Designing a minibinder against a DUF5666 domain

The surface this binder covers runs along a largely hydrophobic helix of the target, across a loop and onto neighboring strands. The target is a DUF5666 domain-containing protein from a Deltaproteobacteria bacterium, and the binder is an 84-residue chain with two helices joined by a loop.

Target sequence: MVKKFLIGWVCLFTSIFTIYPFKAFLQEELKGPFKVEGEVLFTQKGRFILSKEVKVKSLEGKELTIEGLQAARLIKIYLDNQGKIREVIILGWEI

Starting binder: NEHHEHESGWERTKRIMKKIIEILIKINKKKISERIKNITEIRKNNEKYGLKELTKKALIIEIIETIIHAILIIIQLILLKLLD

The two are predicted to dock like this:
């Protein structure tokens, strides 16, 4: 009786952990200056690859251009599972 | 005296659980394959463009997730043995 109960619970737990995704939140705030050459974003902390589907947004959620990153003072970047930047939120401007 | 072989409720439950566990192992193997692909891409990009702290964090996370899914397969294989 106890053995059947334990097997049932272990089966339930292993099922949940197999099906339910574990997702780490890969994000970082970066200070300027920034330079964009091709698909590469140059920062003080190193070089980052921009995803082809990258979205650059203001704090209000308005979509901006990739070139607009060069006017940013402070940004927040979000990485995909391959370590490429999938989204950028501009937190502050150079001016 | 006559023996009539019937699958008990517990034997039916065990058979169903074994089928579910076999499906879970298949899912875990697929997730490991996806994690290895991501690890390969991160390492390729690091070699091409240099290491970055956040990229190293992404690599460590993918390695940890690979290990977790491998442990889940081991547990699931043990469960299959217990249900035999």
């Amino acid at each position: 009786m106890v053995k059947k109960f334990l097997i049932g619970w272990v089966c339930l737990f292993t099922s949940i952990f197999t099906i339910y995704p574990f997702k780490a939140f890969l994000q970082e705030e970066l200070k300027g200056p920034f330079k964009v050459e091709g698909e590469v974003l140059f920062t003080q902390k190193g070089r980052f690859i921009l995803s082809k589907e990258v979205k650059v947004k203001s704090l209000e959620g308005k979509e901006l251009t990739i070139e607009g990153l060069q006017a940013a003072r402070l940004i927040k970047i979000y990485l995909d599972n391959q370590g490429k930047i999938r989204e950028v939120i501009i937190l502050g401007w150079e001016i | 005296n006559e023996h009539h072989e019937h699958e008990s409720g517990w034997e039916r439950t065990k058979r169903i659980m074994k089928k579910i566990i076999e499906i879970l192992i298949k899912i875990n193997k697929k997730k490991i394959s996806e994690r290895i692909k991501n690890i390969t891409e991160i390492r390729k990009n690091n070699e091409k463009y240099g290491l970055k702290e956040l990229t190293k964090k992404a690599l460590i996370i993918e390695i940890i997730e690979t290990i977790i899914h491998a442990i889940l397969i081991i547990i699931q294989l043990i469960l299959l043995k217990l249900l035999d």

All structures and binding outcomes here are computed, and none has been measured. Each candidate carries substitutions in the binder and is compared with the reference, the best design up to that point.

1. Q: What does Lys52→Arg do in the binder's loop?

A: The prediction is essentially unchanged. Lysine hydrogen-bonds to the backbone of target Arg47 and rests against Phe48. Arginine keeps the Phe48 contact, bonds to the target's Lys45 backbone instead and forms a salt bridge with Glu28. Exposed charge pairs often barely repay the water they displace, which may apply here.

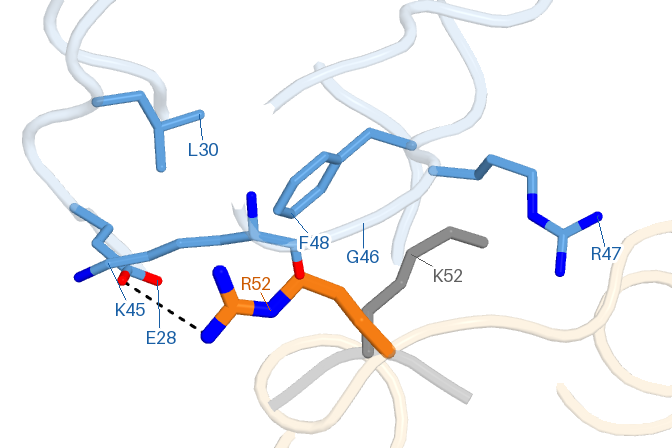
Lys52→Arg near target Glu28, Lys45, Arg47 and Phe48, with the old side chain gray, the new one orange and target residues blue. Here and below, any dashes link polar atoms that lie close in one sampled model; only those that persist from model to model count as bonds in the text.

2. Q: How does Tyr49→Lys, in helix 1, fare with Thr55→Phe, in helix 2?

A: The pair underperforms badly in silico, with no reliable pose. In the reference, Tyr49 hydrogen-bonds to target Glu39 and lies against Val40 and Ile49, while Thr55 grazes target Leu79 and Gly83. Swapping a ring for a positive charge could hurt, as could crowding by phenylalanine.

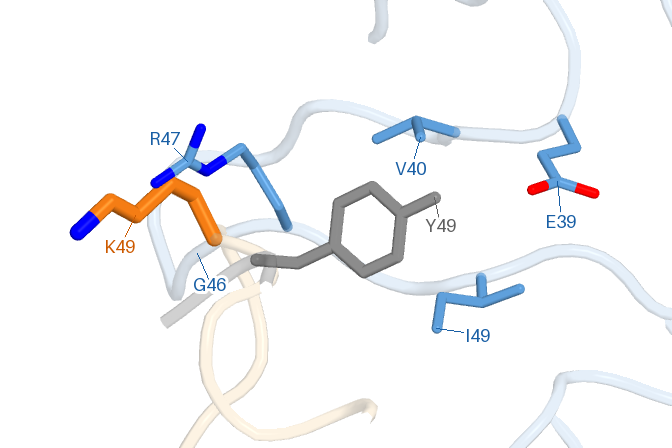
Tyr49→Lys, overlaid on the earlier pose, near target Glu39, Val40 and Ile49.

3. Q: What about Ile27→Val in helix 1?

A: It comes out level in the prediction. Both side chains touch target Thr18, so isoleucine's extra carbon seems dispensable.

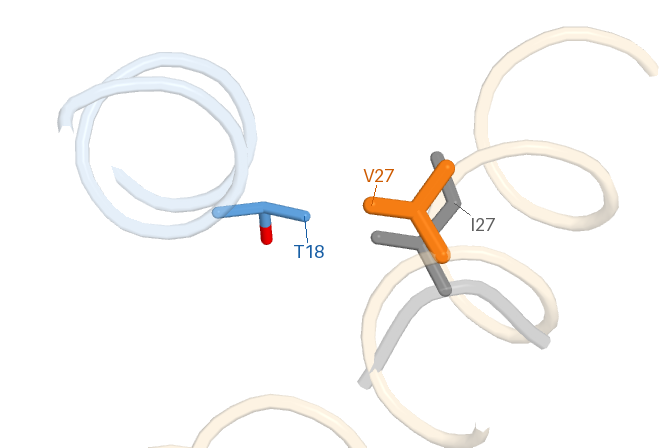
Ile27→Val beside target Thr18.

4. Q: What happens with Asn45→Ser in helix 1 and Leu83→Ile at the end of helix 2?

A: This candidate is expected to be a weaker binder, and its placement is uncertain. Asn45 originally rests on target Ile49, and Leu83 only brushes target Ile7. Serine may be too short to fill asparagine's place, though the two effects are not separated.

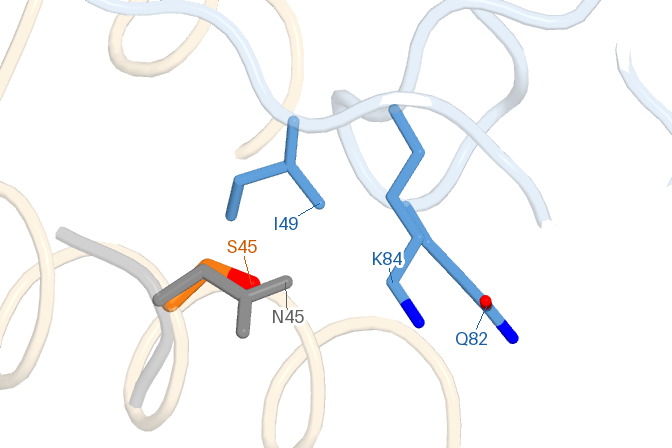
Asn45→Ser near target Ile49, Gln82 and Lys84.

5. Q: How do Leu24→Phe in helix 1 and Ile61→Thr in helix 2 compare with the reference?

A: Together they are computed to be unfavorable, and no dependable pose emerges. In the reference, Leu24 fits against target Ser15, Thr18 and Ile19, and Ile61 against target Ala24 and Leu26. A ring might crowd the first site, or a hydroxyl might suit the greasy second site poorly.

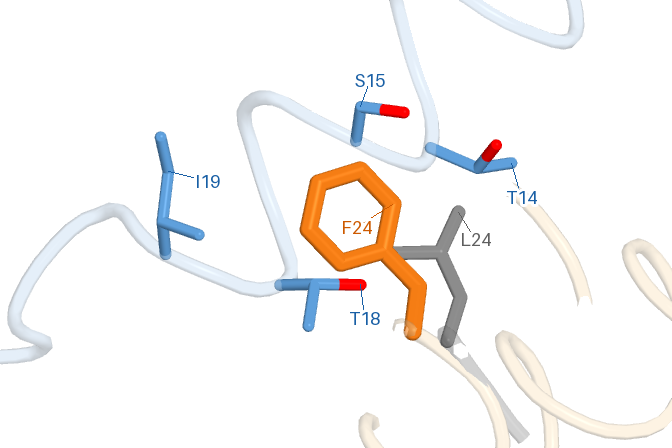
Leu24→Phe near target Ser15, Thr18 and Ile19.

6. Q: What does Leu54→His do at the start of helix 2?

A: It is expected to reduce affinity, and leaves the pose in doubt. Leucine nestles against target Gln27, Ile77 and Leu79. A flat, polar imidazole is plausibly a poor match for that mostly hydrophobic patch.

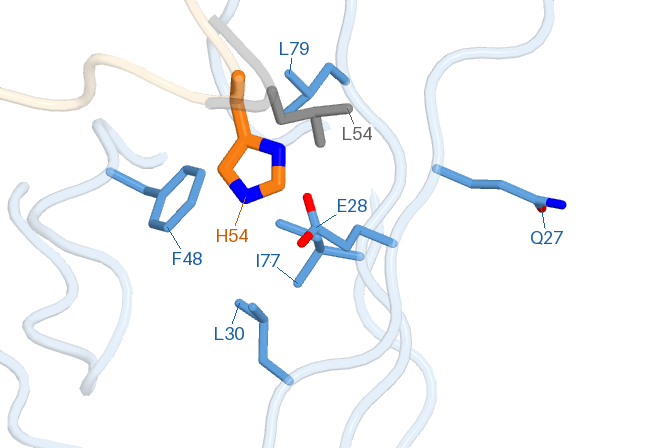
Leu54→His, overlaid on the earlier pose, near target Gln27, Ile77 and Leu79.

7. Q: What follows from Lys31→His in helix 1 with Glu65→Gly in helix 2?

A: The candidate comes out ahead in the prediction and becomes the reference. Histidine preserves lysine's hydrogen bond to the backbone of target Thr18, while glycine gives up most of glutamate's contact with target Phe22. Binder Arg35 now bonds to the Phe22 backbone, binder His69 meets target Pro21, and binder Glu41 pairs with target Lys84, although binder Gln76 loses its bond to target Thr14. Removing glutamate may let the target's loop settle closer, but neither substitution is tested alone.

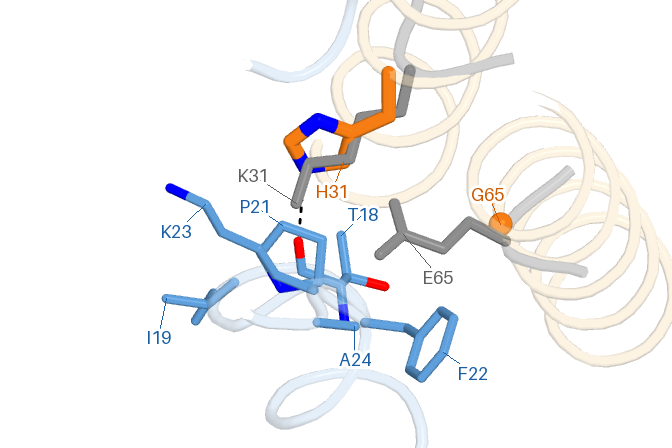
Lys31→His and Glu65→Gly near target Thr18, Pro21 and Phe22.

8. Q: How do Leu54→Phe and Leu72→Tyr, both in helix 2, fare?

A: They come out far behind in the prediction. Leu54 touches target Phe48 in this reference, and phenylalanine adds Leu26, Gln27, Glu28 and Leu79. However, Tyr72 keeps only target Phe17, losing leucine's contact with Thr14, and binder Gln76 also slips off Thr14. Disturbed packing on the target helix may outweigh the added contacts.

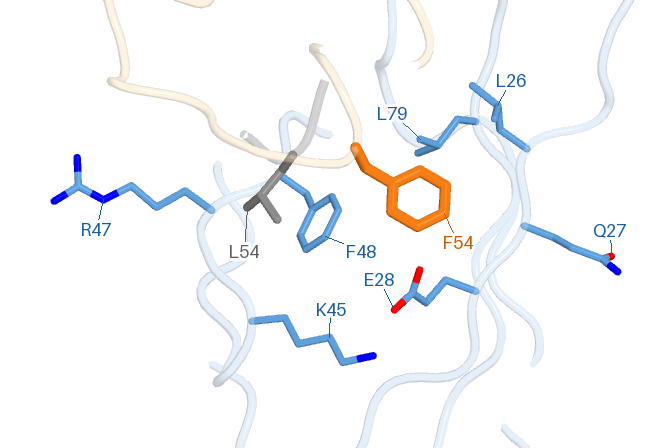
Leu54→Phe near target Leu26, Gln27, Glu28, Phe48 and Leu79.

9. Q: What about the helix 2 neighbors Ile61→Val and Glu62→Gln?

A: This pair outperforms the reference in silico and replaces it. Valine retains target Phe22 and Ala24 but releases Leu26, and glutamine, like glutamate, only skims target Asn81. Binder Leu82 gains contact with target Ile7, while the salt bridge from binder Glu41 and a backbone bond from binder Tyr49 disappear. These contacts do not readily explain the gain.

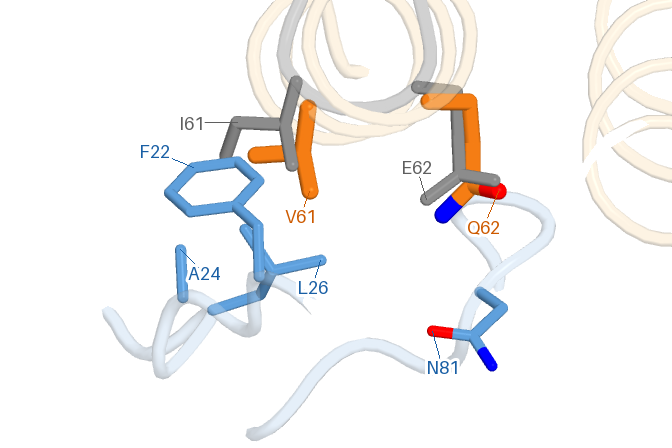
Ile61→Val and Glu62→Gln near target Phe22, Ala24, Leu26 and Asn81.

10. Q: What happens when His31→Arg joins Gln76→His in helix 2?

A: The result is expected to be a much weaker binder. Both positions give up hydrogen bonds to target Thr18: Arg31 turns to the target's Ile19 backbone and Pro21, and His76 to Thr14. Binder Met17 and Ile21 also leave target Cys11. The new bonds apparently cannot make up for a loosened hold on this helix.

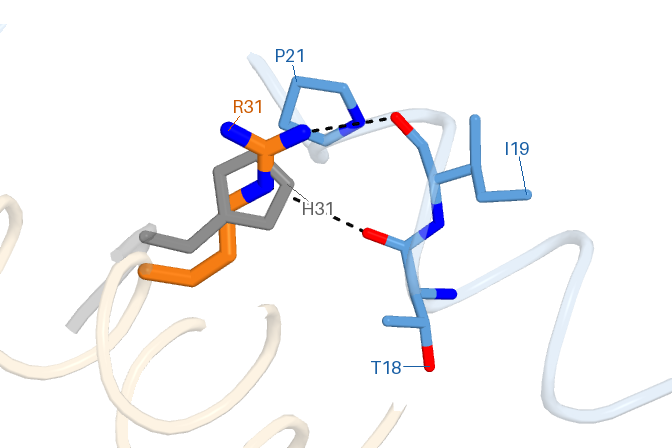
His31→Arg near target Thr18, Ile19 and Pro21.

11. Q: How do Glu41→Trp and Ile42→Val in helix 1 perform?

A: They are computed to be unfavorable. Both positions still touch target Gln82, and tryptophan also reaches Ile49 and Lys84, but binder Asn38 loses target Asn81. A bulky ring may suit this polar edge less well than glutamate, though valine could also be responsible.

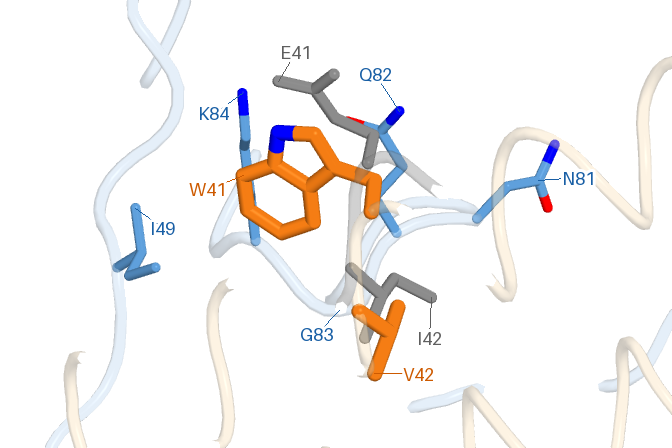
Glu41→Trp and Ile42→Val near target Ile49, Asn81, Gln82 and Lys84.

12. Q: What do Ile21→Leu in helix 1 and Leu83→Ile do together?

A: Expected affinity stays about the same. Position 21 keeps its contact with target Cys11, while Ile83 and binder Leu82 draw away from target Ile7. That tolerance hints that Asn45→Ser was the costlier substitution in candidate 4, although the reference has since changed.

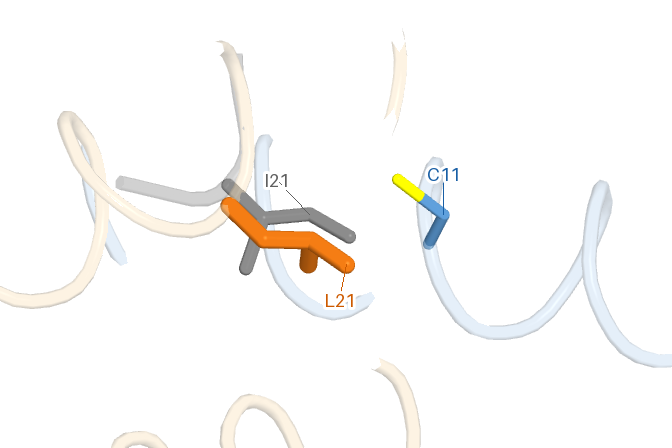
Ile21→Leu beside target Cys11.

13. Q: What about Gln76→Met with Leu79→Ala in helix 2?

A: This candidate underperforms in silico. Methionine lies against target Thr14 but cannot reproduce glutamine's hydrogen bond to Thr18. Leucine spans target Ile7, Val10 and Cys11, whereas alanine hardly reaches Val10. Either the missing bond or the lost hydrophobic cover could account for the decline.

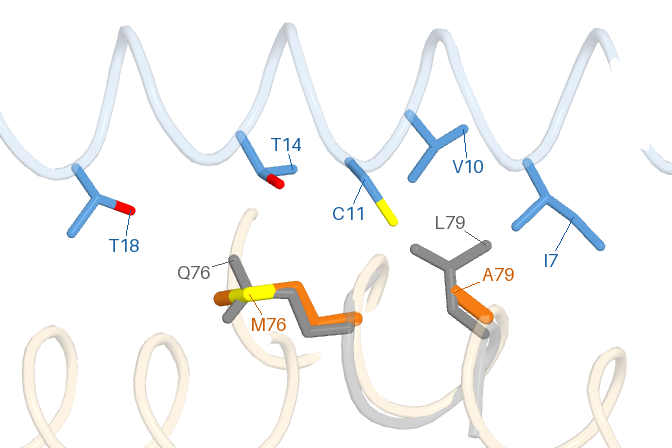
Leu79→Ala and Gln76→Met near target Ile7, Val10, Cys11, Thr14 and Thr18.

14. Q: What does Ile21→Leu do alone?

A: It is computed to be roughly neutral. Leucine covers target Cys11 as isoleucine does, with some shuffling of binder contacts around target Thr14 and Ile7. Either branching pattern seems acceptable.

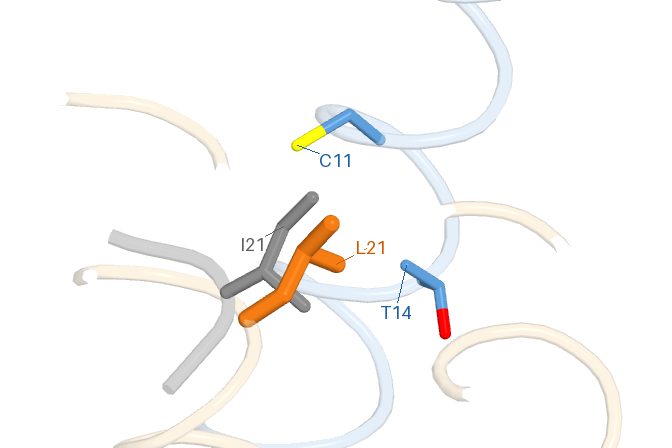
Ile21→Leu near target Cys11 and Thr14.

15. Q: How does His31→Arg fare with Leu51→Gln in the loop?

A: The pair is expected to reduce affinity. This time arginine keeps the bond to the backbone of target Thr18 and adds Pro21, while Gln51 reaches target Arg47 where leucine has no stable partner. The contacts offer no clear explanation. Both candidates containing Arg31 fall behind, which casts suspicion on it without isolating it.

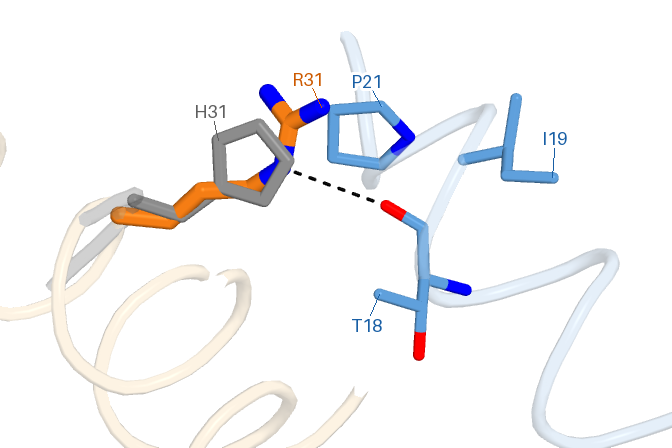
His31→Arg beside target Thr18, Ile19 and Pro21.

16. Q: What follows from Leu54→Met and Ala58→Leu in helix 2?

A: They come out behind in the prediction. Leu54 has no persistent contact in this reference, whereas methionine meets target Gln27, Glu28 and Leu79. Ala58 only grazes target Leu26 and Gly83, and leucine presses on Leu26, Asn81 and Gln82. The extra bulk may wedge the helix away from its preferred position.

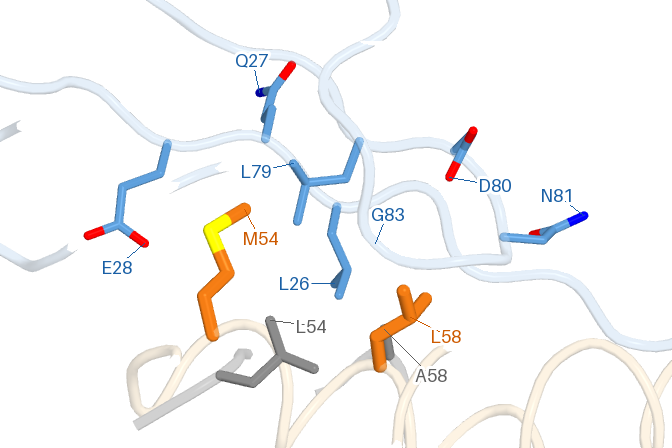
Leu54→Met and Ala58→Leu, with the old binder overlaid on the new pose, near target Leu26, Gln27, Glu28, Leu79 and Asn81.

17. Q: What does Lys52→Ser do in the loop?

A: It is expected to enhance affinity, and this candidate becomes the reference. Lysine has no lasting partner in the preceding design, but serine tucks against target Gly46 and Phe48, and its backbone hydrogen-bonds to that of Arg47. Binder Tyr49 regains its backbone bond to target Arg47, and binder Glu41 its salt bridge to target Lys84. A small, uncharged residue probably lets the loop approach this basic stretch more closely than lysine or arginine can.

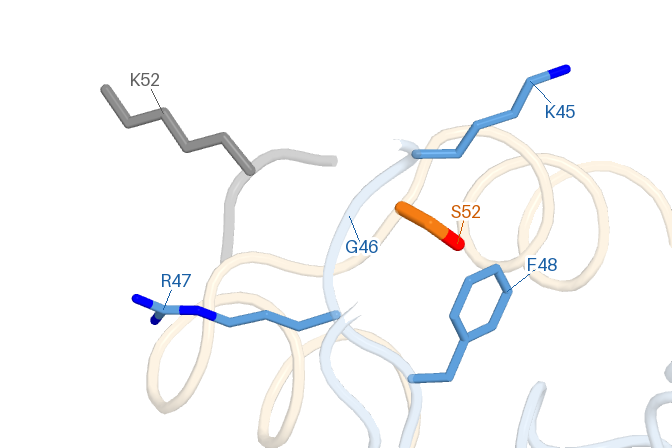
Lys52→Ser, with the old binder overlaid on the new pose, near target Gly46, Arg47 and Phe48.

18. Q: What about Asn28→His in helix 1 with Leu83→Met?

A: The combination is computed to be strongly unfavorable. Asparagine hydrogen-bonds to target Thr18, whereas histidine bonds to Ser15, and methionine loses leucine's contact with target Ile7. The binder shifts, taking its Leu24 and Ile27 off target Thr18 and its Trp10 off target Lys4. The larger ring may push helix 1 out of register, though methionine could contribute.

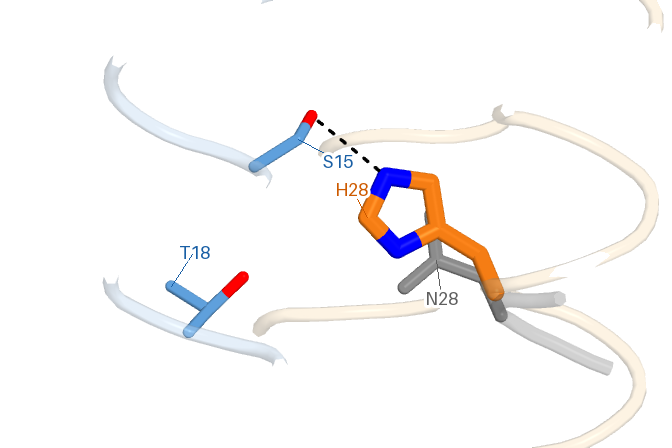
Asn28→His near target Ser15 and Thr18.

19. Q: How do Tyr49→Glu and Thr55→Ser fare?

A: They tie with the reference in silico and are not carried forward. Glutamate loses the hydrogen bond to target Glu39 but preserves the contacts with Val40 and Ile49 and the backbone bond to Arg47. Serine bonds to the backbone of target Gly83, which threonine simply touches. The ring thus appears dispensable, suggesting that candidate 2 suffers from lysine's charge or phenylalanine's bulk.

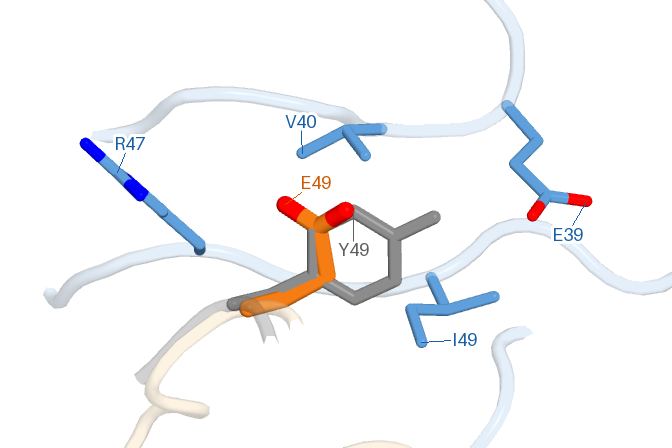
Tyr49→Glu near target Glu39, Val40, Arg47 and Ile49.

The best design overall is candidate 17, which carries Lys31→His, Lys52→Ser, Ile61→Val, Glu62→Gln and Glu65→Gly. Its interface is modelled with confidence, and it is expected to be a much stronger binder than the starting design.

Final binder: NEHHEHESGWERTKRIMKKIIEILIKINKKHISERIKNITEIRKNNEKYGLSELTKKALIVQIIGTIIHAILIIIQLILLKLLD

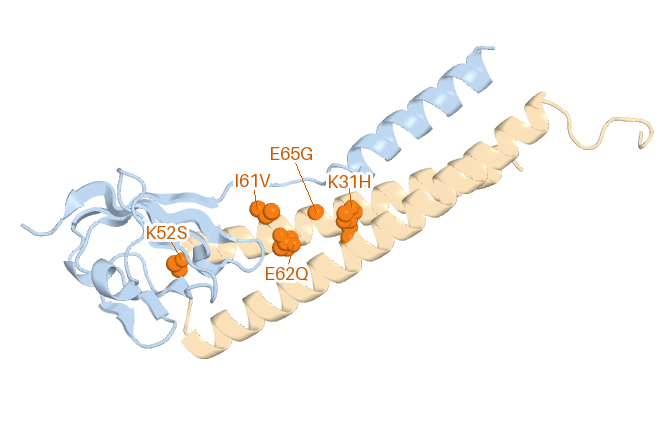
The final complex, with the target pale blue, the binder pale orange and side chains that differ from the start as orange spheres.

So what does this target want? Along its helix, the predictions favor aliphatic side chains at binder positions 21, 24, 27, 72 and 79, with some freedom at 21 and 27. They also favor keeping binder Asn28, His31 and Gln76 hydrogen-bonded to target Thr18. Around target Phe22 and Ala24, they favor small residues, Val61 and Gly65, though each arrives with a second substitution.

On the strand side, the predictions favor serine at binder position 52, the only gain traced to a single substitution, along with leucine at 54, a small residue at 55, and the polar Glu41 and Asn45. They argue against histidine at 54 and, less directly, against arginine at 31, shortening Leu79, and added bulk at 28, 41, 55, 58 or 72. Throughout, a close fit that preserves the bonds to target Thr18 tends to fare better in the predictions than larger side chains that touch more of the surface.